# Substitutions in a nanobody against a DUF47 family protein

Target, the DUF47 family protein from Ignisphaera aggregans: MFKDFLLKLRGKKGVQGTVDRETMYALYNLLIDVRFDLVEAFYNIARRRLRELYDLYSMTMLKFDKLLQALRRLLDKPIEYGLKRLTDDEVDKFIYILPLELSMTMRSLIQNSKMLKEFSQSTPQHYLKSIINIIDDCIEDVAKYADRILDTYQ

Starting nanobody, numbered sequentially along its chain: EVQLQASGGGFVQPGGSLRLSCAASGSTSNIYYIGWFRQAPGKEREFVSAIGTGGDAESYYADSVKGRFTISRDNSKNTVYLQMNSLRAEDTATYYCAPPASRGYYSYRDYWGQGTQVTVSS

Predicted complex (target, then binder):
């Protein structure tokens, strides 16, 4: 499952061939950009004092950040926070680099993260919960597909 | 992919009524809610109403429209309706069908589509 993937990914420090690195680099940058929307949504949900939704979303955010940490370790990059958002053209370039399964999952993650950010200020809890569940599934699939890609190119 | 088409907007006097339609086409797998949002010029887009896709068809409303607007759906036509009664000037906005919360692969840039204009003017 997701926990098993994180263990496998951490054990792959010292990345192999150029193709694996380029794909993981593109994925990392896209996830960093997605994080801006997820964090803004998290603050909006916290302000609304929706305890059950906040607890659910906190677990999803933890999962997302663990994925980022694993990718960052794989790429041997220093921690960089609060940088600029990607432009639409930069997002397009990184999406184009990704293999199909990962590209499709990332498109879903990007769209649902934007929806969550926009809706988080006023939308009913049940609607937000459904979006958060989709985001959680996308994060798990990103981890699964990234692991499969690394196994294929060894 | 799912495509949403909003229609039924127009000009109406205060106290009047309009019915908006949101027709869905394409794959609708894993869609939990369909709803309405609105945006007036210079303001942020805000939630109006939503209806669940489950057997119970639970309905949700923003406080500002509760009692005046009714959301419903026709599963045979894959269409959600928003009946707007007792319209007020502050209801003037472009109304959008919400993109479904789904694993569908939409264009990540154009998820709102075209809205339908509602103008309430005395």
């Amino acid at each position: 499952m997701f926990k098993d993937f994180l263990l496998k990914l951490r054990g792959k420090k010292g990345v192999q061939g150029t193709v694996d690195r380029e794909t993981m680099y593109a994925l990392y940058n896209l996830l960093i950009d997605v994080r801006f929307d997820l964090v803004e949504a998290f603050y909006n949900i916290a302000r609304r004092r929706l305890r059950e939704l906040y607890d659910l979303y906190s677990m999803t955010m933890l999962k997302f950040d663990k994925l980022l940490q694993a990718l960052r370790r794989l790429l041997d990059k220093p921690i960089e926070y609060g940088l600029k958002r990607l432009t639409d053209d930069e997002v397009d370039k990184f999406i184009y680099i990704l293999p199909l399964e990962l590209s499709m999952t990332m498109r879903s993650l990007i769209q649902n993260s934007k929806m969550l950010k926009e809706f988080s200020q006023s939308t009913p809890q049940h609607y937000l919960k459904s979006i958060i569940n989709i985001i959680d599934d996308c994060i798990e699939d990103v981890a699964k597909y990234a692991d499969r890609i690394l196994d294929t190119y060894q | 992919e799912v495509q949403l088409q909003a229609s039924g907007g127009g000009f109406v006097q205060p106290g009047g009524s309009l019915r908006l339609s949101c027709a869905a086409s394409g794959s609708t797998s894993n869609i939990y809610y369909i709803g309405w949002f609105r945006q007036a010029p210079g303001k942020e887009r805000e939630f109006v109403s939503a209806i669940g896709t489950g057997g119970d068809a639970e309905s949700y409303y923003a406080d500002s429209v509760k009692g005046r607007f009714t959301i419903s759906r026709d599963n045979s036509k894959n269409t959600v309706y928003l009946q707007m009664n007792s319209l007020r000037a502050e209801d003037t906005a472009t109304y959008y069908c919400a993109p479904p919360a789904s694993r569908g692969y939409y264009s990540y840039r154009d998820y709102w589509g075209q809205g339908t204009q509602v103008t309430v003017s005395s």

Every structure and every effect on binding described here is a computer prediction, not a measurement.

## 1. A50->I + Y108->N

Computed binding goes down with A50->I in CDR2 plus Y108->N in CDR3. In the starting binder, A50 rests against target Y127, while Y108 lies across target V91, R107 and I110 and hydrogen-bonds to D92. The variant has no reliable modelled placement. Isoleucine might crowd Y127, or asparagine might be too short to replace the ring, but the effects cannot be separated. The starting design remains the incumbent.

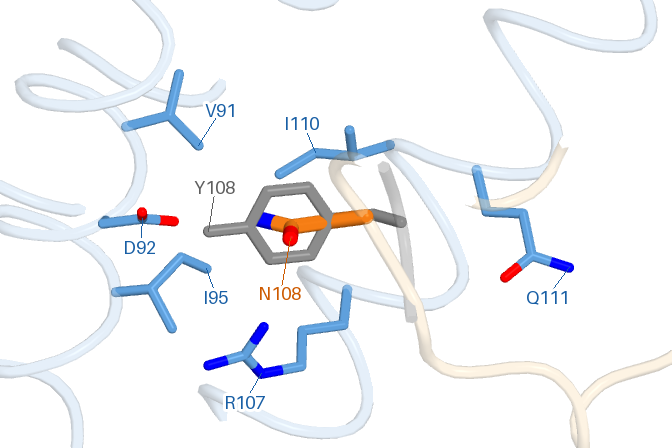
Binder Y108->N near target D92, R107 and I110, with the old side chain gray, the new one orange and target residues blue. These views use one predicted model apiece and draw its polar contacts as dashes; the description keeps to bonds found in a majority of the models.

## 2. R103->L

The predicted effect of R103->L in CDR3 is negative. The arginine forms a salt bridge with target D141, touches I134 and C138, and has a backbone hydrogen bond with S108. Leucine's contacts are unknown because the modelled complex is uncertain. It cannot pair with an aspartate, however, so the lost charge is a plausible cause. R103 stays.

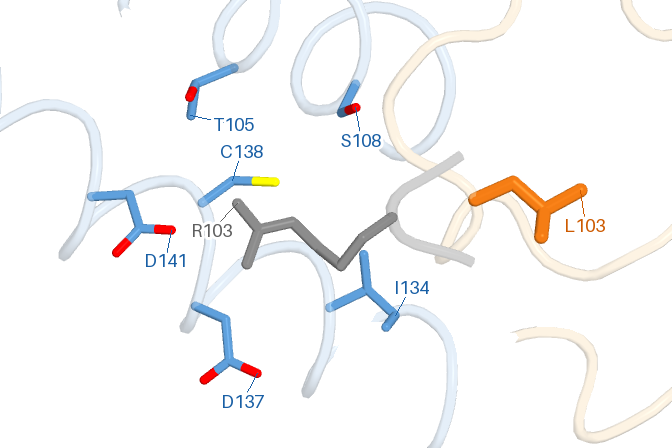
Binder R103->L, overlaid on the incumbent's pose, with target S108, I134, D137 and D141.

## 3. P99->D

With P99->D in CDR3, the variant is expected to be a weaker binder. The proline only grazes target Q111, M115 and Y127, and no dependable arrangement emerges for aspartate, so the contacts explain little. Proline may help shape the loop, or a charge may be unwelcome beside these largely nonpolar neighbours. The incumbent stands.

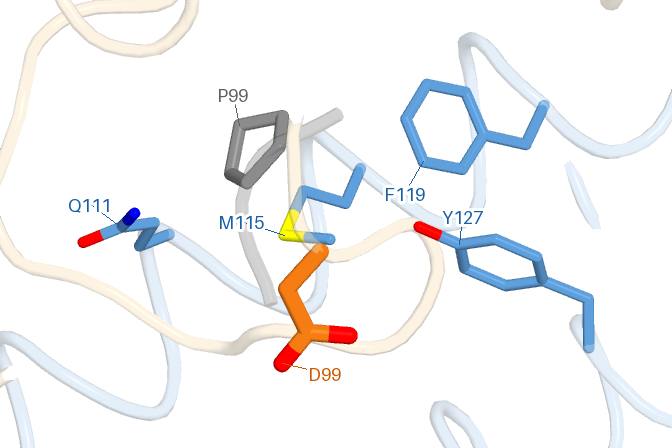
Binder P99->D, superimposed on the incumbent's pose, among target Q111, M115, F119 and Y127.

## 4. Y33->N

Y33->N in CDR1 leaves computed binding about the same. Tyrosine contacts target H126, Y127 and S130, whereas asparagine keeps only Y127 and adds a backbone hydrogen bond with it. Elsewhere, binder Y111 gains a hydrogen bond to the backbone of target M115, and binder Y32 loses target I134. The gains and losses may roughly cancel. The substitution is not carried forward.

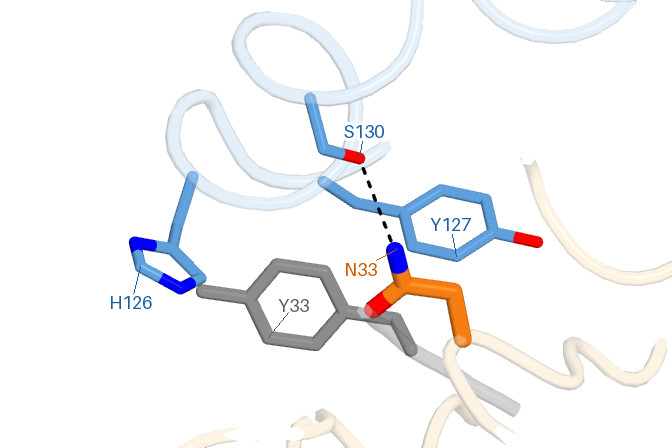
Binder Y33->N beside target H126, Y127 and S130.

## 5. Y111->I

Y111->I in CDR3 sends computed binding up. Both side chains sit against Q111, K114 and M115 on a target helix, but isoleucine cannot make tyrosine's hydrogen bond to target E118. Binder W112 also loses its hydrogen bond to E118, and binder A101 its packing with target I131.

These losses do not explain a gain. Perhaps a branched aliphatic group fits the methionine and the hydrocarbon stretch of the lysine better than a flat ring does. This variant becomes the incumbent.

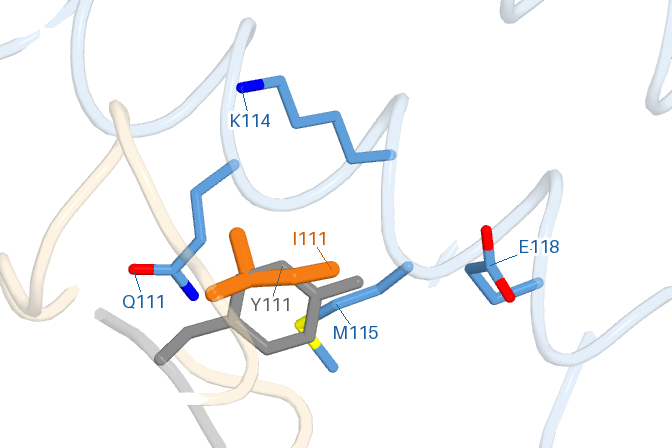
Binder Y111->I against target Q111, K114, M115 and E118.

## 6. S107->L

For S107->L in CDR3, the predicted effect is strongly negative. Serine makes only marginal contact with target Q111, and the variant cannot be placed on the target with confidence. So slight a contact hardly accounts for the drop. The loop, with its present sequence, may have trouble accommodating the larger side chain. The incumbent is unchanged.

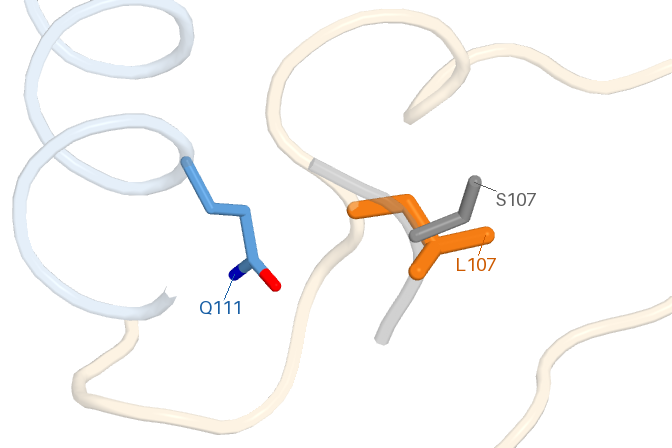
Binder S107->L, laid over the incumbent's pose, next to target Q111.

## 7. Y105->Q

Computed binding goes down sharply with Y105->Q in CDR3. The tyrosine leans on target R107, and aromatic rings generally pair well with arginine's flat, charged end. The glutamine variant yields no trustworthy complex. A flexible amide is probably a poor replacement for the ring's broad surface, and Y105 is retained.

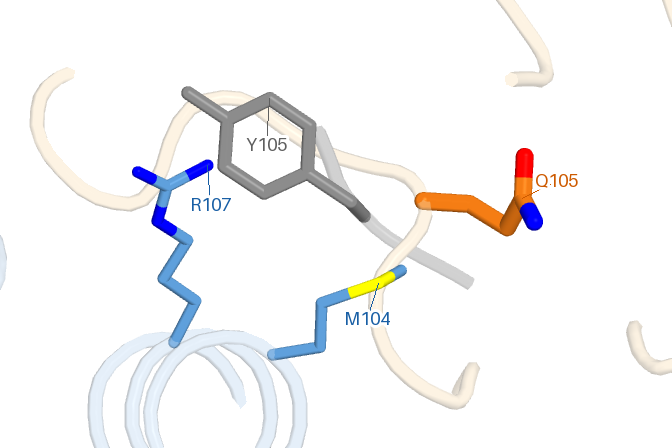
Binder Y105->Q with target M104 and R107.

## 8. P100->R

The CDR3 substitution P100->R is expected to give a much weaker binder. Proline just brushes target M115, and the arginine's position is uncertain. The nearby target surface, including F119, Y127 and I131, is largely hydrophobic, so the cost may come from bringing in a charge with no partner. The variant is dropped.

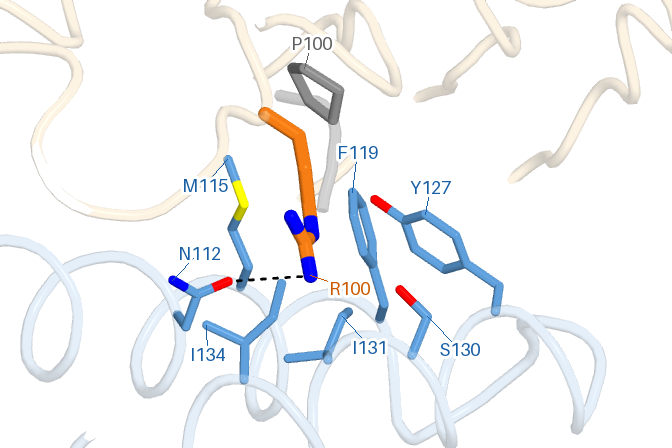
Binder P100->R amid target M115, F119, Y127 and I131.

## 9. I111->H

I111->H has a large negative predicted effect. The incumbent's CDR3 isoleucine covers target Q111, K114 and M115, while the histidine variant has no convincing binding mode. A ring alone is unlikely to be the whole problem, since tyrosine is accommodated here in the starting design. Histidine's greater polarity may suit this patch poorly. I111 is kept.

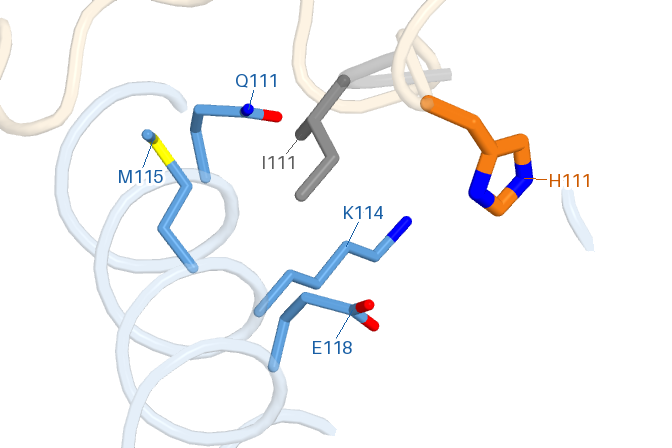
Binder I111->H alongside target Q111, K114, M115 and E118.

## 10. A101->V

With A101->V in CDR3, the variant is expected to be a stronger binder. Alanine scarcely reaches target N112, M115, I131 and I134, whereas valine settles against Y127, S130 and I131. Binder framework residue F47 also gains target Y127, though binder Y33 loses target H126. Valine's extra methyl groups plausibly fill space along this helix that alanine leaves open. The new incumbent carries V101 and I111.

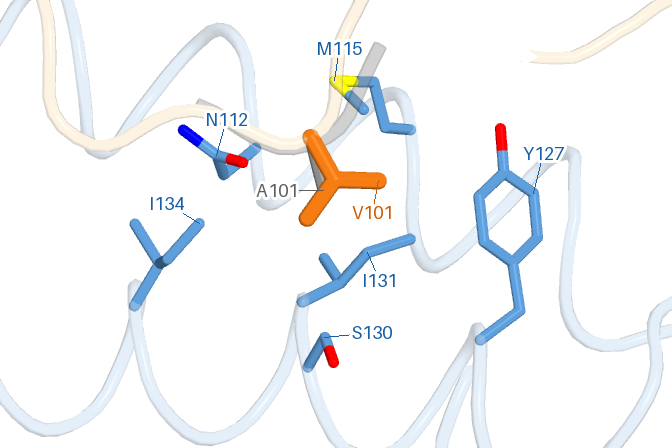
Binder A101->V near target Y127, S130, I131 and I134.

## 11. I111->N

Computed binding goes down when the incumbent takes I111->N. Asparagine touches and hydrogen-bonds to target Q111 but gives up isoleucine's contacts with K114 and M115. Binder P99 also parts from target F119, and binder R109 loses its backbone hydrogen bond with target K114. The new polar bond apparently does not repay the lost nonpolar contact, and isoleucine stays.

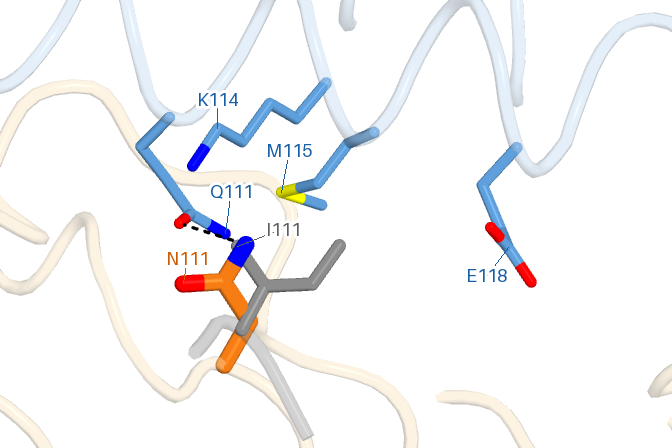
Binder I111->N facing target Q111, K114, M115 and E118.

## 12. I111->V

The predicted effect of I111->V is negative. Valine holds on to target K114 but no longer engages Q111 or M115, and binder Y106 also loses contact with target Q111. Valine is branched and hydrophobic like isoleucine but one carbon smaller, which suggests that reach matters here as well as nonpolar character. The incumbent holds.

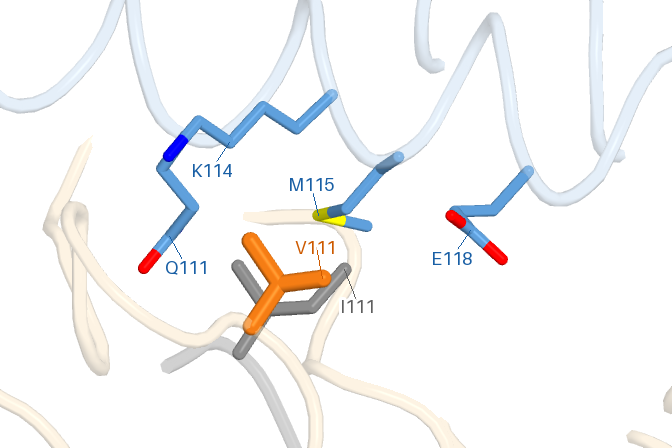
Binder I111->V with target Q111, K114, M115 and E118.

## 13. R109->Y

R109->Y in CDR3 takes computed binding far down. In the incumbent, the arginine contacts target D88, forms salt bridges with D89 and D92, and has a backbone hydrogen bond with K114. The variant's geometry is too uncertain to read. Neutral tyrosine cannot complement this cluster of acids as arginine does, which likely explains the result. R109 remains.

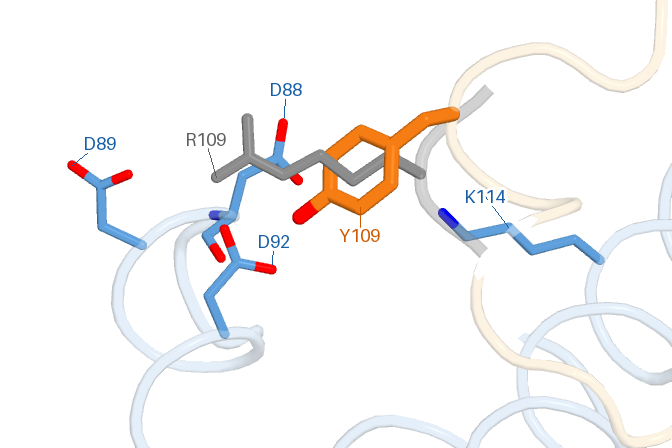
Binder R109->Y, overlaid on the incumbent's pose, near target D88, D89, D92 and K114.

## 14. P99->R

A much weaker binder is expected from P99->R. In the current incumbent this CDR3 proline nestles against target M115 and F119, while the arginine variant gives no credible complex. Both aspartate and arginine fare poorly here, consistent with a need for either a nonpolar side chain or proline's constrained backbone. The substitution is discarded.

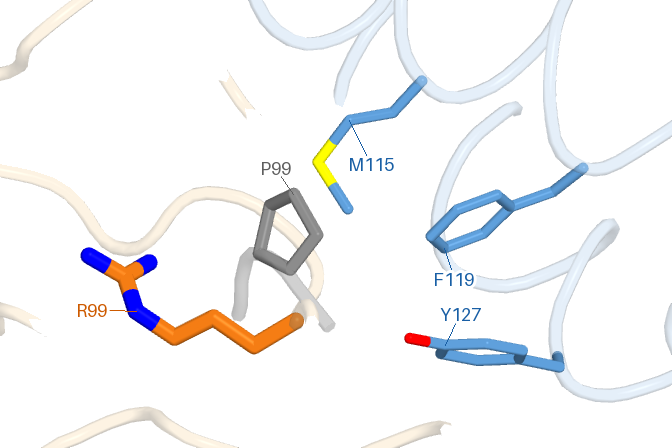
Binder P99->R beside target M115, F119 and Y127.

## 15. I111->Y

Restoring the starting residue with I111->Y has a negative predicted effect. Tyrosine meets target Q111 and M115 but loses K114, and its earlier hydrogen bond to target E118 does not return. The backbone hydrogen bond between binder R109 and target K114 also goes. Isoleucine is thus favored with either alanine or valine at binder position 101, and the incumbent keeps it.

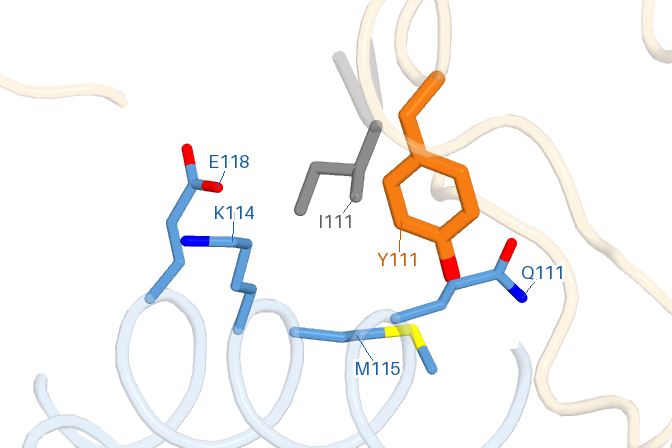
Binder I111->Y next to target Q111, K114, M115 and E118.

## 16. P100->L + S107->L

Computed binding goes up with P100->L + S107->L, both in CDR3. Where proline only skims target M115, L100 lies against target F119 and Y127. L107 trades serine's backbone hydrogen bond with target Q111 for packing against target R107 and I110. Binder Y60 and Y108 gain target Y127 and M115, respectively, while binder Y33, P99 and Y105 lose their respective contacts with target S130, F119 and R107.

Added hydrophobic burial is a reasonable explanation, but neither leucine can be credited alone. S107->L by itself is strongly unfavorable in variant 6, so its effect appears to depend on binder L100, V101 or both. The pair is carried forward.

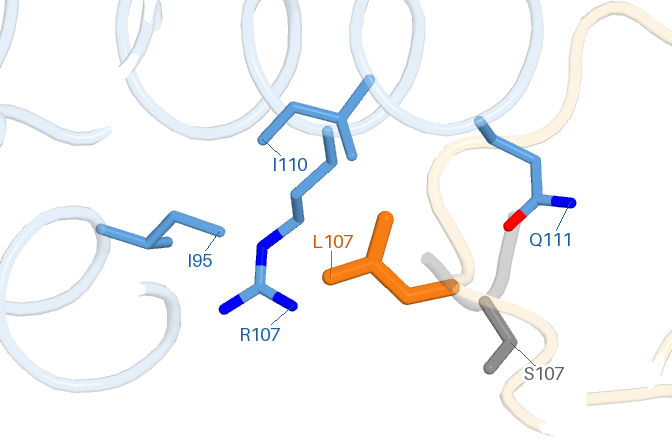
Binder S107->L among target I95, R107, I110 and Q111.

## The resulting design

The overall best is variant 16, which differs from the start by P100->L + A101->V + S107->L + Y111->I, all in CDR3. It is expected to be a much stronger binder than the starting nanobody, and its interface is predicted with confidence.

Final sequence: EVQLQASGGGFVQPGGSLRLSCAASGSTSNIYYIGWFRQAPGKEREFVSAIGTGGDAESYYADSVKGRFTISRDNSKNTVYLQMNSLRAEDTATYYCAPLVSRGYYLYRDIWGQGTQVTVSS

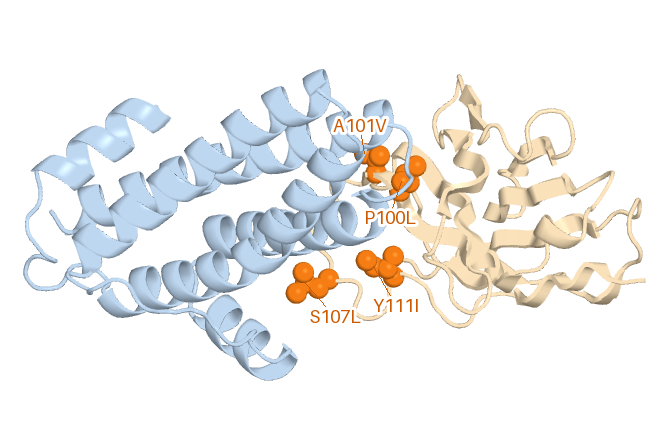
The whole final complex, with the target pale blue, the binder pale orange and the side chains that differ from the start as orange spheres.

## What this target wants from a binder

The predictions favor nonpolar CDR3 side chains fitted to the target's helical surface around M115, F119, Y127 and I131. Binder P99, L100 and V101 cover this patch, and I111 meets target K114 and M115. At binder position 111, isoleucine outperforms tyrosine, valine, asparagine and histidine. Binder L107 reaches target R107 and I110, but is supported only in the company of L100 and V101.

They also favor keeping arginines opposite the target's acids: in the final model, binder R103 pairs with target D137, and binder R109 with target D88 and D92. Tyrosine is preferred to glutamine at binder position 105, where it ends up against target M104 and S108. Binder Y108 also seems worth keeping, though its only replacement comes in a pair.

The binder's framework contributes too, with F37 and W112 on target F119, R45 and W112 bonding to target E118, and F47 and Y60 around target P124 and Y127. These positions are untested. In CDR1, position 33 accepts tyrosine or asparagine about equally.

The predictions argue against charge at binder position 99, arginine at 100, polar or undersized side chains at 111, and neutral replacements for the arginines at 103 and 109.